# Mutations in a minibinder against a mycobacterial secreted protein

The target was a secreted protein from the Mycobacteriaceae, or possibly one domain of it: MRKVLSLGCAAVLAVGLAPATRAEPPPGAGAVDSYPIATGRYSSPGDFYWVFFKTPDGRSCGIGPNGGPIGCDAVPMDAPAGANQTVIEVGGVSASYRRAETASFTRDVDVLPQGYRLENWGSRCAVGYQGTVTCQGYGSHGFTISAVYGVLW

The starting design was an 87-residue minibinder: MSLRPETLLDMTMKKVIIDGKTYYAHVFLYRNDNDGSKYLEIYIYSSDSDDDDPPRLNIIKPVDPNNDGDDVINEKVRIALEEYRQQ

Computed backbone of the complex, before any changes:
């Protein structure tokens, strides 16, 4: 009698080992594109073509021009130990956390108010409800971070 | 998710003029924490760049960990810009 030989749930472990294929935008990622563009001072002398902003709760972020890097000098509590930046790098990779010895995106610029966005050559960041920051770059890569959690795609 | 074994040491903007044309490079200096090696990641922008064109590449240049002064970094950025211009 041929019994069911493979009720194996073992395939679940293999799915957990391929995180890069799971870096699709979450369903609500596009909603920030409908936010109005903020007005204010978001440029910094000597950082030509870059856009920088502060969040209402004091985080600092930057948007590189022309599909360049995007990031914040902040990570959520659920980031790996030692990380202090959330970034989207050029080259078609998902957003990631990194360790830095410099505050790369911190400038003397205006706050981006909740419900507003900034754009820079098609890359964009927005501040959502409860102070989340959502940034999206080229290649559908992006992140959403709060103080507590982060989602990277 | 795991943290990659690199630490960002510095991030700066460089302005370089080649043959009367202005280029801007956003330069990232990294250290690989496993072996101590250093490298630059360089994003290149032109004053004449088309707003719809993304950067064509990020250019990676190794840096001697024992000789990472501004003059060395500026020369490596200049070399990367020359390579970029010839594409």
């Amino acid at each position: 009698m041929r019994k069911v030989l493979s009720l194996g749930c073992a395939a679940v472990l293999a799915v957990g080992l391929a995180p890069a294929t799971r870096a699709e935008p979450p369903p609500g990622a596009g909603a920030v594109d409908s936010y109005p563009i903020a007005t204010g001072r978001y440029s910094s002398p000597g950082d030509f073509y870059w856009v920088f902003f502060k969040t209402p709760d004091g985080r600092s972020c930057g948007i590189g021009p022309n599909g360049g890097p995007i990031g914040c000098d902040a990570v959520p509590m659920d980031a790996p130990a030692g990380a202090n930046q959330t970034v989207i790098e050029v080259g078609g990779v998902s957003a990631s956390y990194r360790r830095a010895e410099t505050a790369s995106f911190t400038r003397d610029v205006d706050v981006l108010p909740q419900g507003y966005r900034l754009e820079n050559w098609g890359s964009r960041c927005a501040v959502g409800y409860q102070g989340t920051v959502t940034c999206q770059g080229y290649g559908s890569h992006g992140f959403t971070i709060s103080a507590v959690y982060g989602v990277l795609w | 998710m795991s943290l990659r074994p690199e630490t960002l040491l510095d991030m700066t903007m460089k302005k370089v003029i080649i043959d009367g044309k202005t280029y801007y490079a956003h330069v990232f200096l990294y250290r690989n924490d496993n072996d101590g090696s250093k490298y630059l990641e360089i994003y290149i922008y032109s004053s004449d760049s088309d707003d719809d064109d993304p950067p064509r590449l990020n250019i990676i240049k190794p840096v001697d960990p024992n000789n990472d002064g501004d003059d060395v970094i500026n020369e490596k950025v200049r070399i990367a810009l020359e390579e970029y211009r010839q594409q």

All structures and binding effects described here were predicted by computation, and none was measured experimentally.

The site consisted mostly of target loops. The binder's first strand ran alongside target Arg99 to Glu101, paired with their backbone through binder Leu8. Its second and third strands faced the target's aromatic Phe48, Tyr49 and Trp50, together with Pro65, Asn66 and Pro69. Target Glu89 and Val90 offered a negative charge beside a small hydrophobic side chain. Each mutant was made from, and compared with, the best design up to that point, called the working design. Mutations always refer to the binder.

1. L3I was predicted to be tolerated, with no real change in rank, and was not kept. In the binder's N-terminal loop, Leu3 had rested against target Pro80, Gly82, Ala83, Tyr97 and Arg98. Isoleucine touched Pro80, Ala83 and Arg99, while the backbones of binder Arg4 and Pro5 gained hydrogen bonds to target Arg99. The gains may have offset the losses.

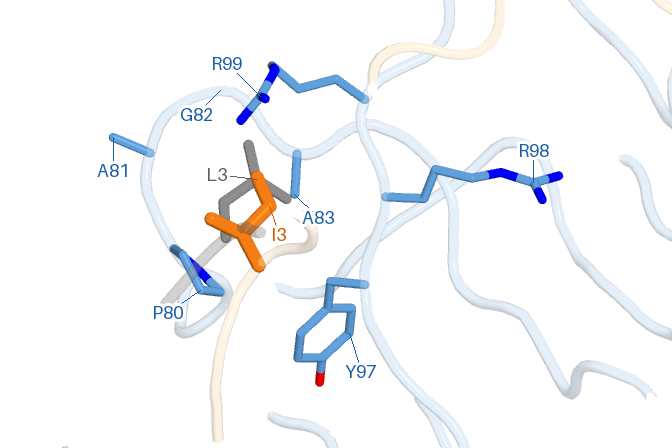
L3I is shown near target Pro80, Ala83, Tyr97 and Arg99, with the old side chain in gray, the new one in orange and target residues in blue. Here and below, any dashes link polar atoms that lie close in one sampled model; some don't hold up in repeat predictions, and the text doesn't count them.

2. L8N with Y45M ranked far lower and was discarded. Besides its backbone pairing, binder Leu8 had packed against target Ala100, and binder Tyr45 in the third strand had met target Tyr49, Pro65 and Asn66. The mutant could not be placed reliably on the target. A polar residue in the paired strand or the loss of an aromatic ring could each have been responsible.

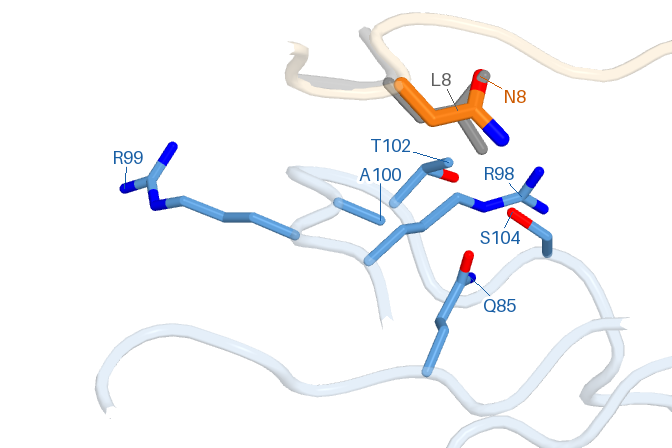
L8N is shown near target Arg99, Ala100 and Thr102, with the mutant overlaid on the working design's pose.

3. L8K with M13R was predicted to be severely damaging, so the starting design stayed. Both mutations put positive charges at nonpolar positions of the first strand, where Leu8 had touched target Ala100 and Met13 had touched target Asp47 and Phe48. No dependable binding geometry emerged. Lysine may have been unwelcome near target Arg98 and Arg99, although its effect could not be separated from that of M13R.

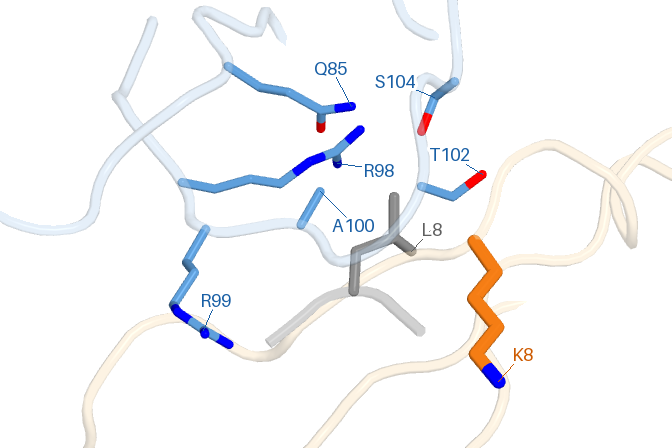
L8K, superimposed on the working design's pose, appears beside target Arg98, Arg99 and Ala100.

4. L9Y came out far behind in the prediction and was dropped. Binder Leu9 had lain against target Glu101, immediately beside the backbone pairing. With tyrosine there, the binder's position became uncertain. The larger ring may have disturbed the first strand, but no reliable new contacts were available to confirm this.

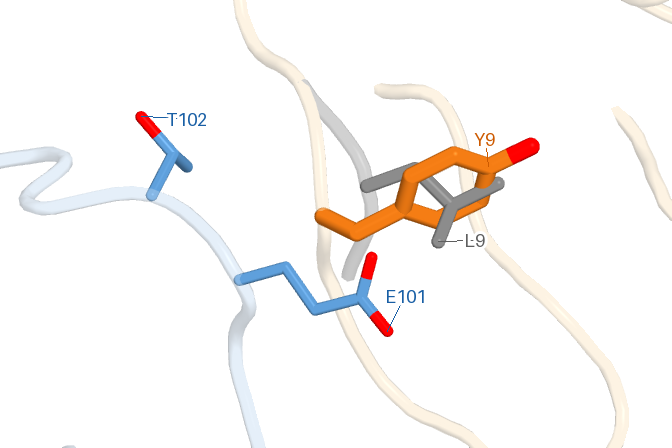
L9Y is overlaid on the working design's pose next to target Glu101 and Thr102.

5. T7H with M13V was predicted to weaken binding greatly and was rejected. Binder Thr7 had hydrogen-bonded to target Arg99 and touched Glu101, while binder Met13 had reached target Asp47 and Phe48. The mutant gave no trustworthy model of the complex. Loss of the threonine hydroxyl, the shorter reach of valine, or both could have contributed.

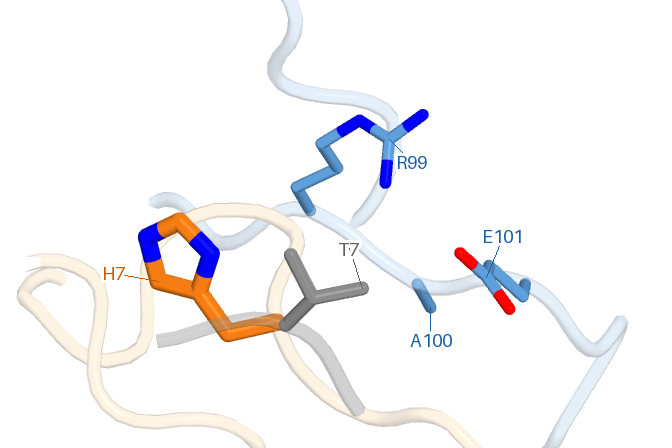
T7H is drawn with target Arg99, Ala100 and Glu101, using the working design's pose.

6. P54E left predicted affinity about the same and was not adopted. Pro54, in a binder loop, had only grazed target Asn66 and Tyr138, and glutamate grazed Asn66 alone. So marginal a contact apparently offered little to gain or lose.

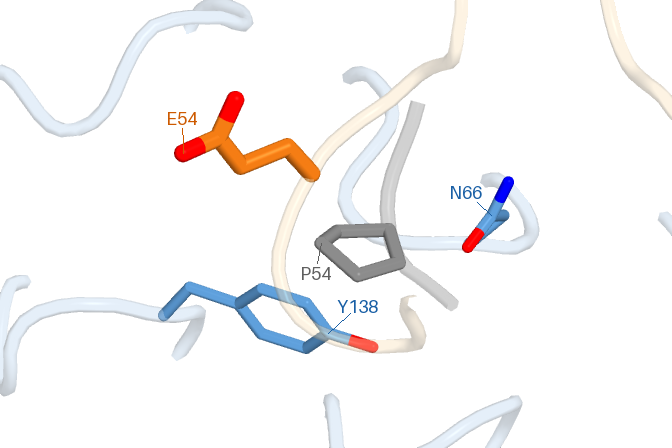
P54E is shown with target Asn66 and Tyr138.

7. E41K was predicted to strengthen binding, and this mutant became the working design. Glu41, in the binder's third strand, had made no stable contact with the target, whereas lysine formed a salt bridge with target Glu89. Binder Tyr30 and Tyr43 also gained hydrogen bonds to that glutamate, and binder Phe28 packed against it. Replacing a like charge with an opposite one probably helped Glu89 settle against the binder's sheet.

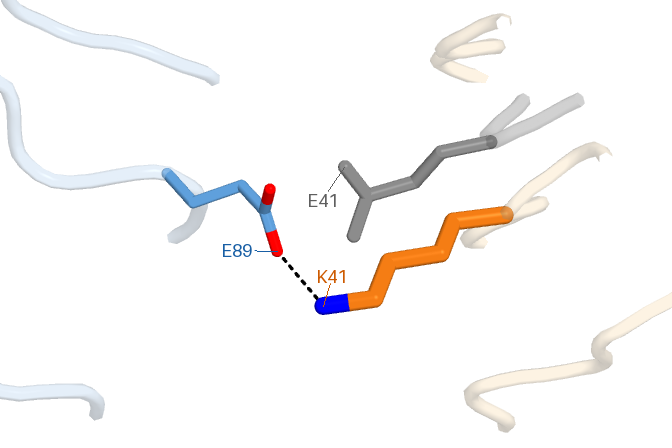
E41K is shown with target Glu89.

8. D10K ranked level with the working design and was set aside. Asp10 in the binder's first strand had brushed target Thr102, and lysine found no lasting partner. Unlike the preceding charge reversal, this one created no salt bridge, which may explain its neutrality.

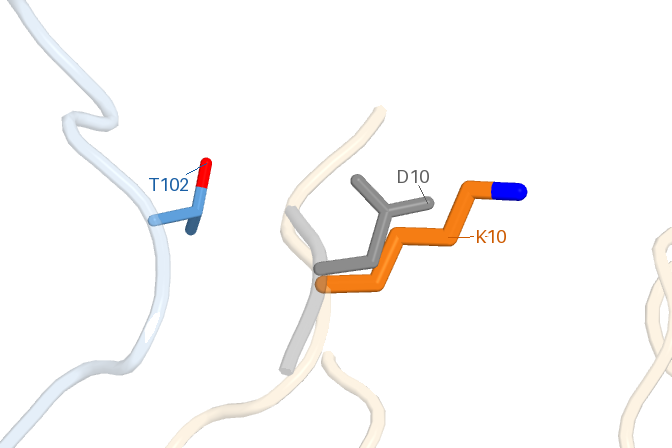
D10K appears beside target Thr102.

9. Y30A made predicted affinity much lower, and tyrosine was retained. From the second strand, binder Tyr30 had hydrogen-bonded to target Glu89 and leaned on Arg98. Alanine did neither, and the binder shifted. Its Ser2 and Arg4 gained backbone hydrogen bonds with target Tyr97, but its Glu6 approached the like-charged target Glu89, and its Thr7 and Met11 lost packing contacts. The tyrosine's ring and hydroxyl therefore seemed to help hold the binder in position.

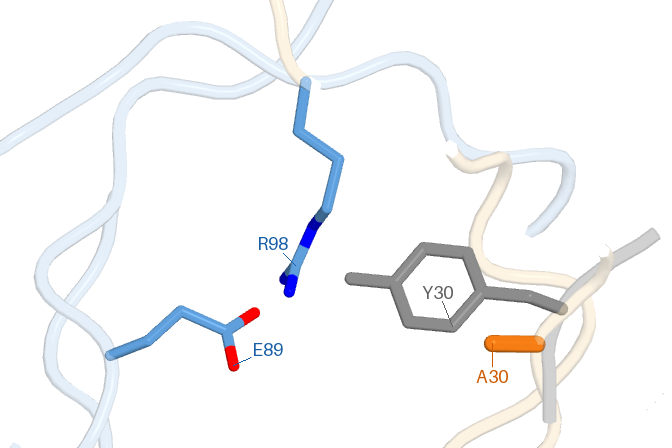
Y30A is shown with target Glu89 and Arg98.

10. H26S came out ahead in the prediction and joined E41K in the working design. Binder His26, in the second strand, had hydrogen-bonded to target Trp50 at the start, but by this stage lay against target Pro65, Gly68 and Pro69. Serine made a hydrogen bond to Trp50, and the binder moved, its Met13 exchanging target Phe48 and Pro65 for Asp47 and Trp50. A small polar side chain plausibly fitted better beside the tryptophan, even though binder Glu6 again came near target Glu89.

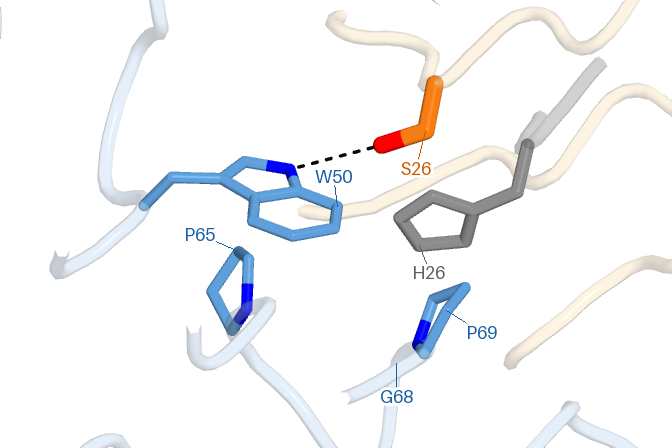
H26S is shown among target Trp50, Pro65, Gly68 and Pro69.

11. R56Q was predicted to be neutral and was not carried forward. Binder Arg56, a loop residue, had touched target Asn66 and Gly67 and hydrogen-bonded to the Gly67 backbone. Glutamine scarcely reached either. Binder Ser26 and Phe28 gained packing against target Trp50, perhaps compensating.

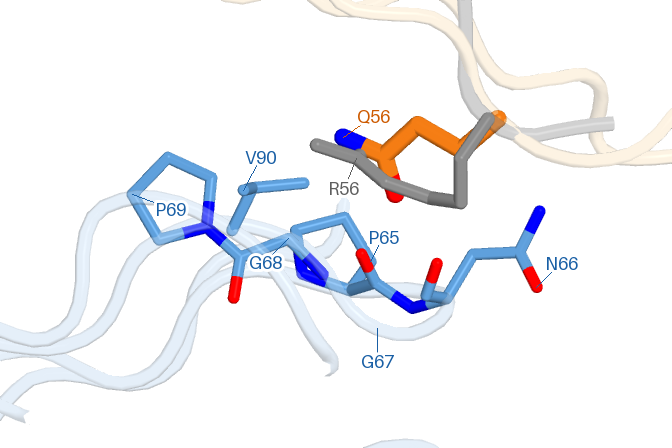
R56Q is drawn near target Asn66, Gly67 and Val90.

12. T12S made no appreciable difference to the ranking, and threonine stayed. Neither side chain engaged the target steadily from this first-strand position, so removing a methyl group presumably mattered little. Elsewhere, binder Ser47 gained a contact with target Tyr49, and binder Met1 lost one with target Leu152.

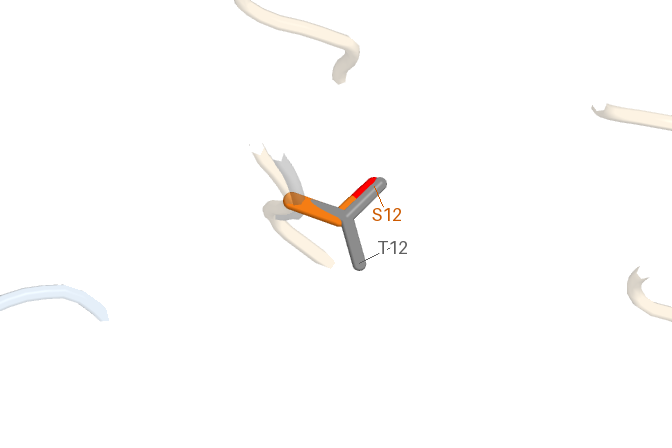
T12S is shown with no target residue close enough to be drawn.

13. R4M was tolerated in the prediction but brought no advantage and was left out. Arg4 in the binder's N-terminal loop had originally formed a salt bridge with target Glu89. In the working design it merely skimmed target Arg99, as did methionine. Its charge was probably dispensable once binder Lys41 was available to pair with Glu89.

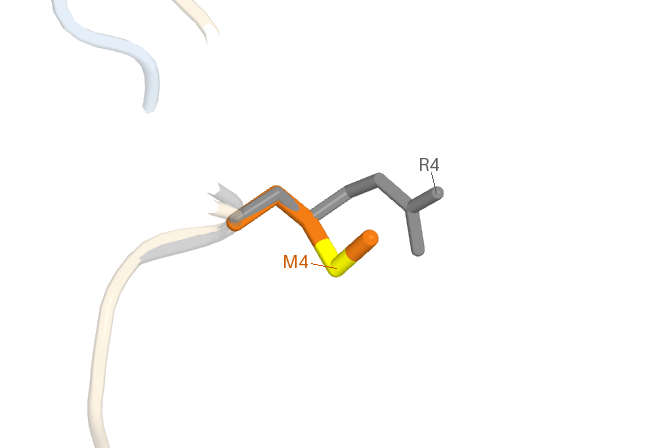
R4M is shown without target residues, none being within drawing distance.

14. S47D with N58P was predicted to be advantageous, and both loop mutations entered the working design. Binder Ser47 had lacked a steady partner, whereas the new aspartate hydrogen-bonded to target Tyr49. Binder position 58 remained at the fringe of target Val90. Binder Met13 gained packing with target Phe48, and binder Ser26 and Phe28 with target Trp50, while binder Met1, Leu3 and Met11 lost contacts. A carboxylate is a good acceptor for a tyrosine hydroxyl, but proline might also have helped by stiffening the loop, and neither mutation was tested alone.

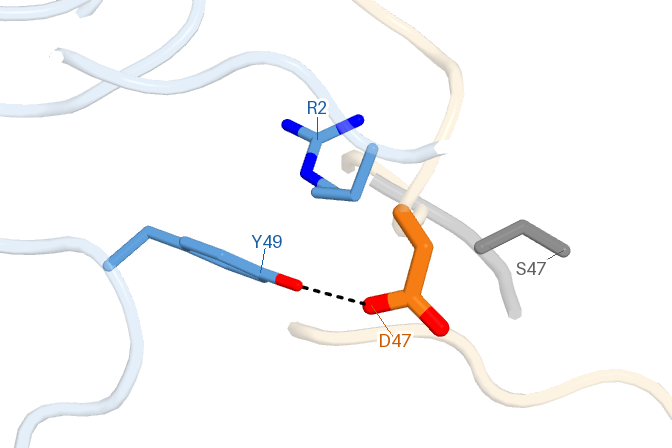
S47D is shown with target Arg2 and Tyr49.

15. T7H with S26L ranked lower and was not kept. Binder His7 still lay against target Arg99 and Glu101, but hydrogen-bonded to Glu101 where threonine had bonded to Arg99. That glutamate lost its salt bridge with binder Arg31 and its contact with binder Leu9. Binder Leu26 touched target Trp50 and Pro69 but could not reproduce serine's hydrogen bond, and binder Phe28 lost contact with Trp50. Either disturbance could have outweighed a new hydrogen bond from binder Tyr45 to the backbone of target Phe48.

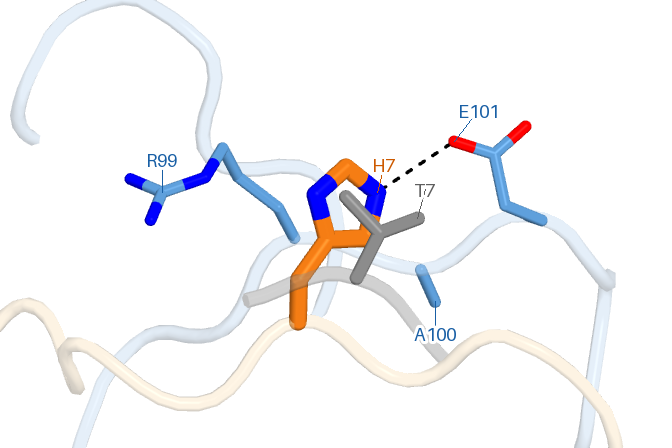
T7H appears alongside target Arg99, Ala100 and Glu101.

16. F28L came out even in the prediction, so phenylalanine remained. In the second strand, binder Phe28 had spanned target Trp50 and Pro69, while leucine reached only Pro69. Binder Met1, Leu3 and Met11 regained contacts, and binder Leu57 lost its contact with target Val90. A smaller hydrophobic residue seemed sufficient here.

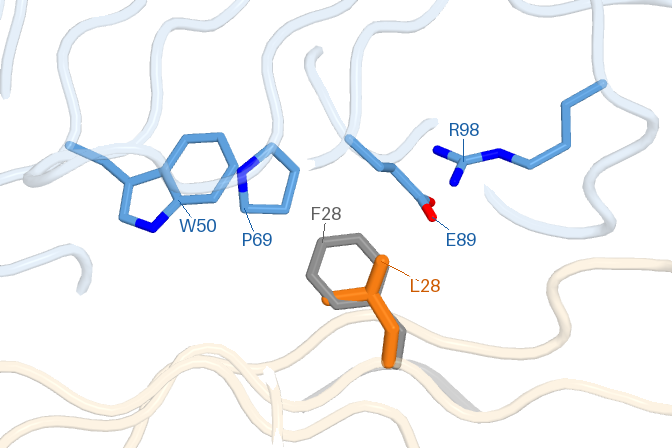
F28L is shown with target Trp50, Pro69, Glu89 and Arg98.

17. L57P left predicted binding essentially unchanged and was not adopted. Binder Leu57 had packed against target Val90 from a loop, and proline hardly touched it. Neighboring contacts rearranged: binder Asp51 replaced Asp50 against target Trp121, binder Asp53 lost a hydrogen bond to target Tyr138, and binder Pro55 left target Asn66. The loop appeared able to adopt comparably favorable arrangements.

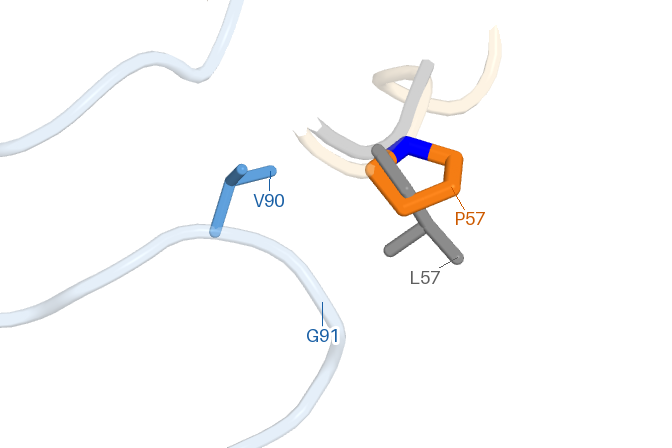
L57P is drawn beside target Val90 and Gly91.

The best design overall carried H26S, E41K, S47D and N58P, and ranked far higher than the start, with a confidently predicted interface: MSLRPETLLDMTMKKVIIDGKTYYASVFLYRNDNDGSKYLKIYIYSDDSDDDDPPRLPIIKPVDPNNDGDDVINEKVRIALEEYRQQ

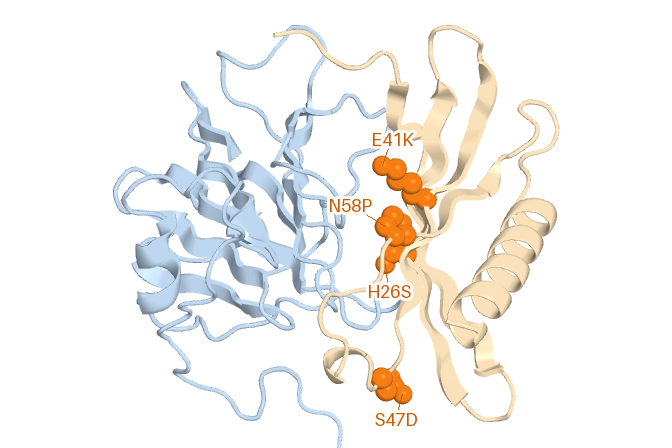
The whole final complex is shown with the target in pale blue, the binder in pale orange and the side chains that differ from the start as orange spheres.

Against this target, the predictions favored a binder strand paired with the backbone of target Arg99 and Glu101. On the binder, that strand carried threonine at position 7, leucines at 8 and 9 and methionine at 13, supported by a salt bridge from Arg31 to target Glu101. Near target Glu89 and Arg98, the predictions preferred a positive lysine at binder position 41 and tyrosine at 30. At the target's aromatic loop, they favored a small hydrogen-bonding residue at binder position 26, facing Trp50, and accepted either phenylalanine or leucine at 28. Target Tyr49 was met by binder Tyr45 and binder Asp47, the latter favored together with Pro58.

The predictions argued against tyrosine at binder position 9, truncation to alanine at 30 and a negative charge at 41. Polar or charged replacements for binder Leu8, arginine or valine at 13, histidine at 7, leucine at 26 and methionine at 45 also warranted caution, although each was seen only in a double mutant. Binder positions 3, 4, 10, 12, 54, 56 and 57 accepted the substitutions tried with little predicted effect.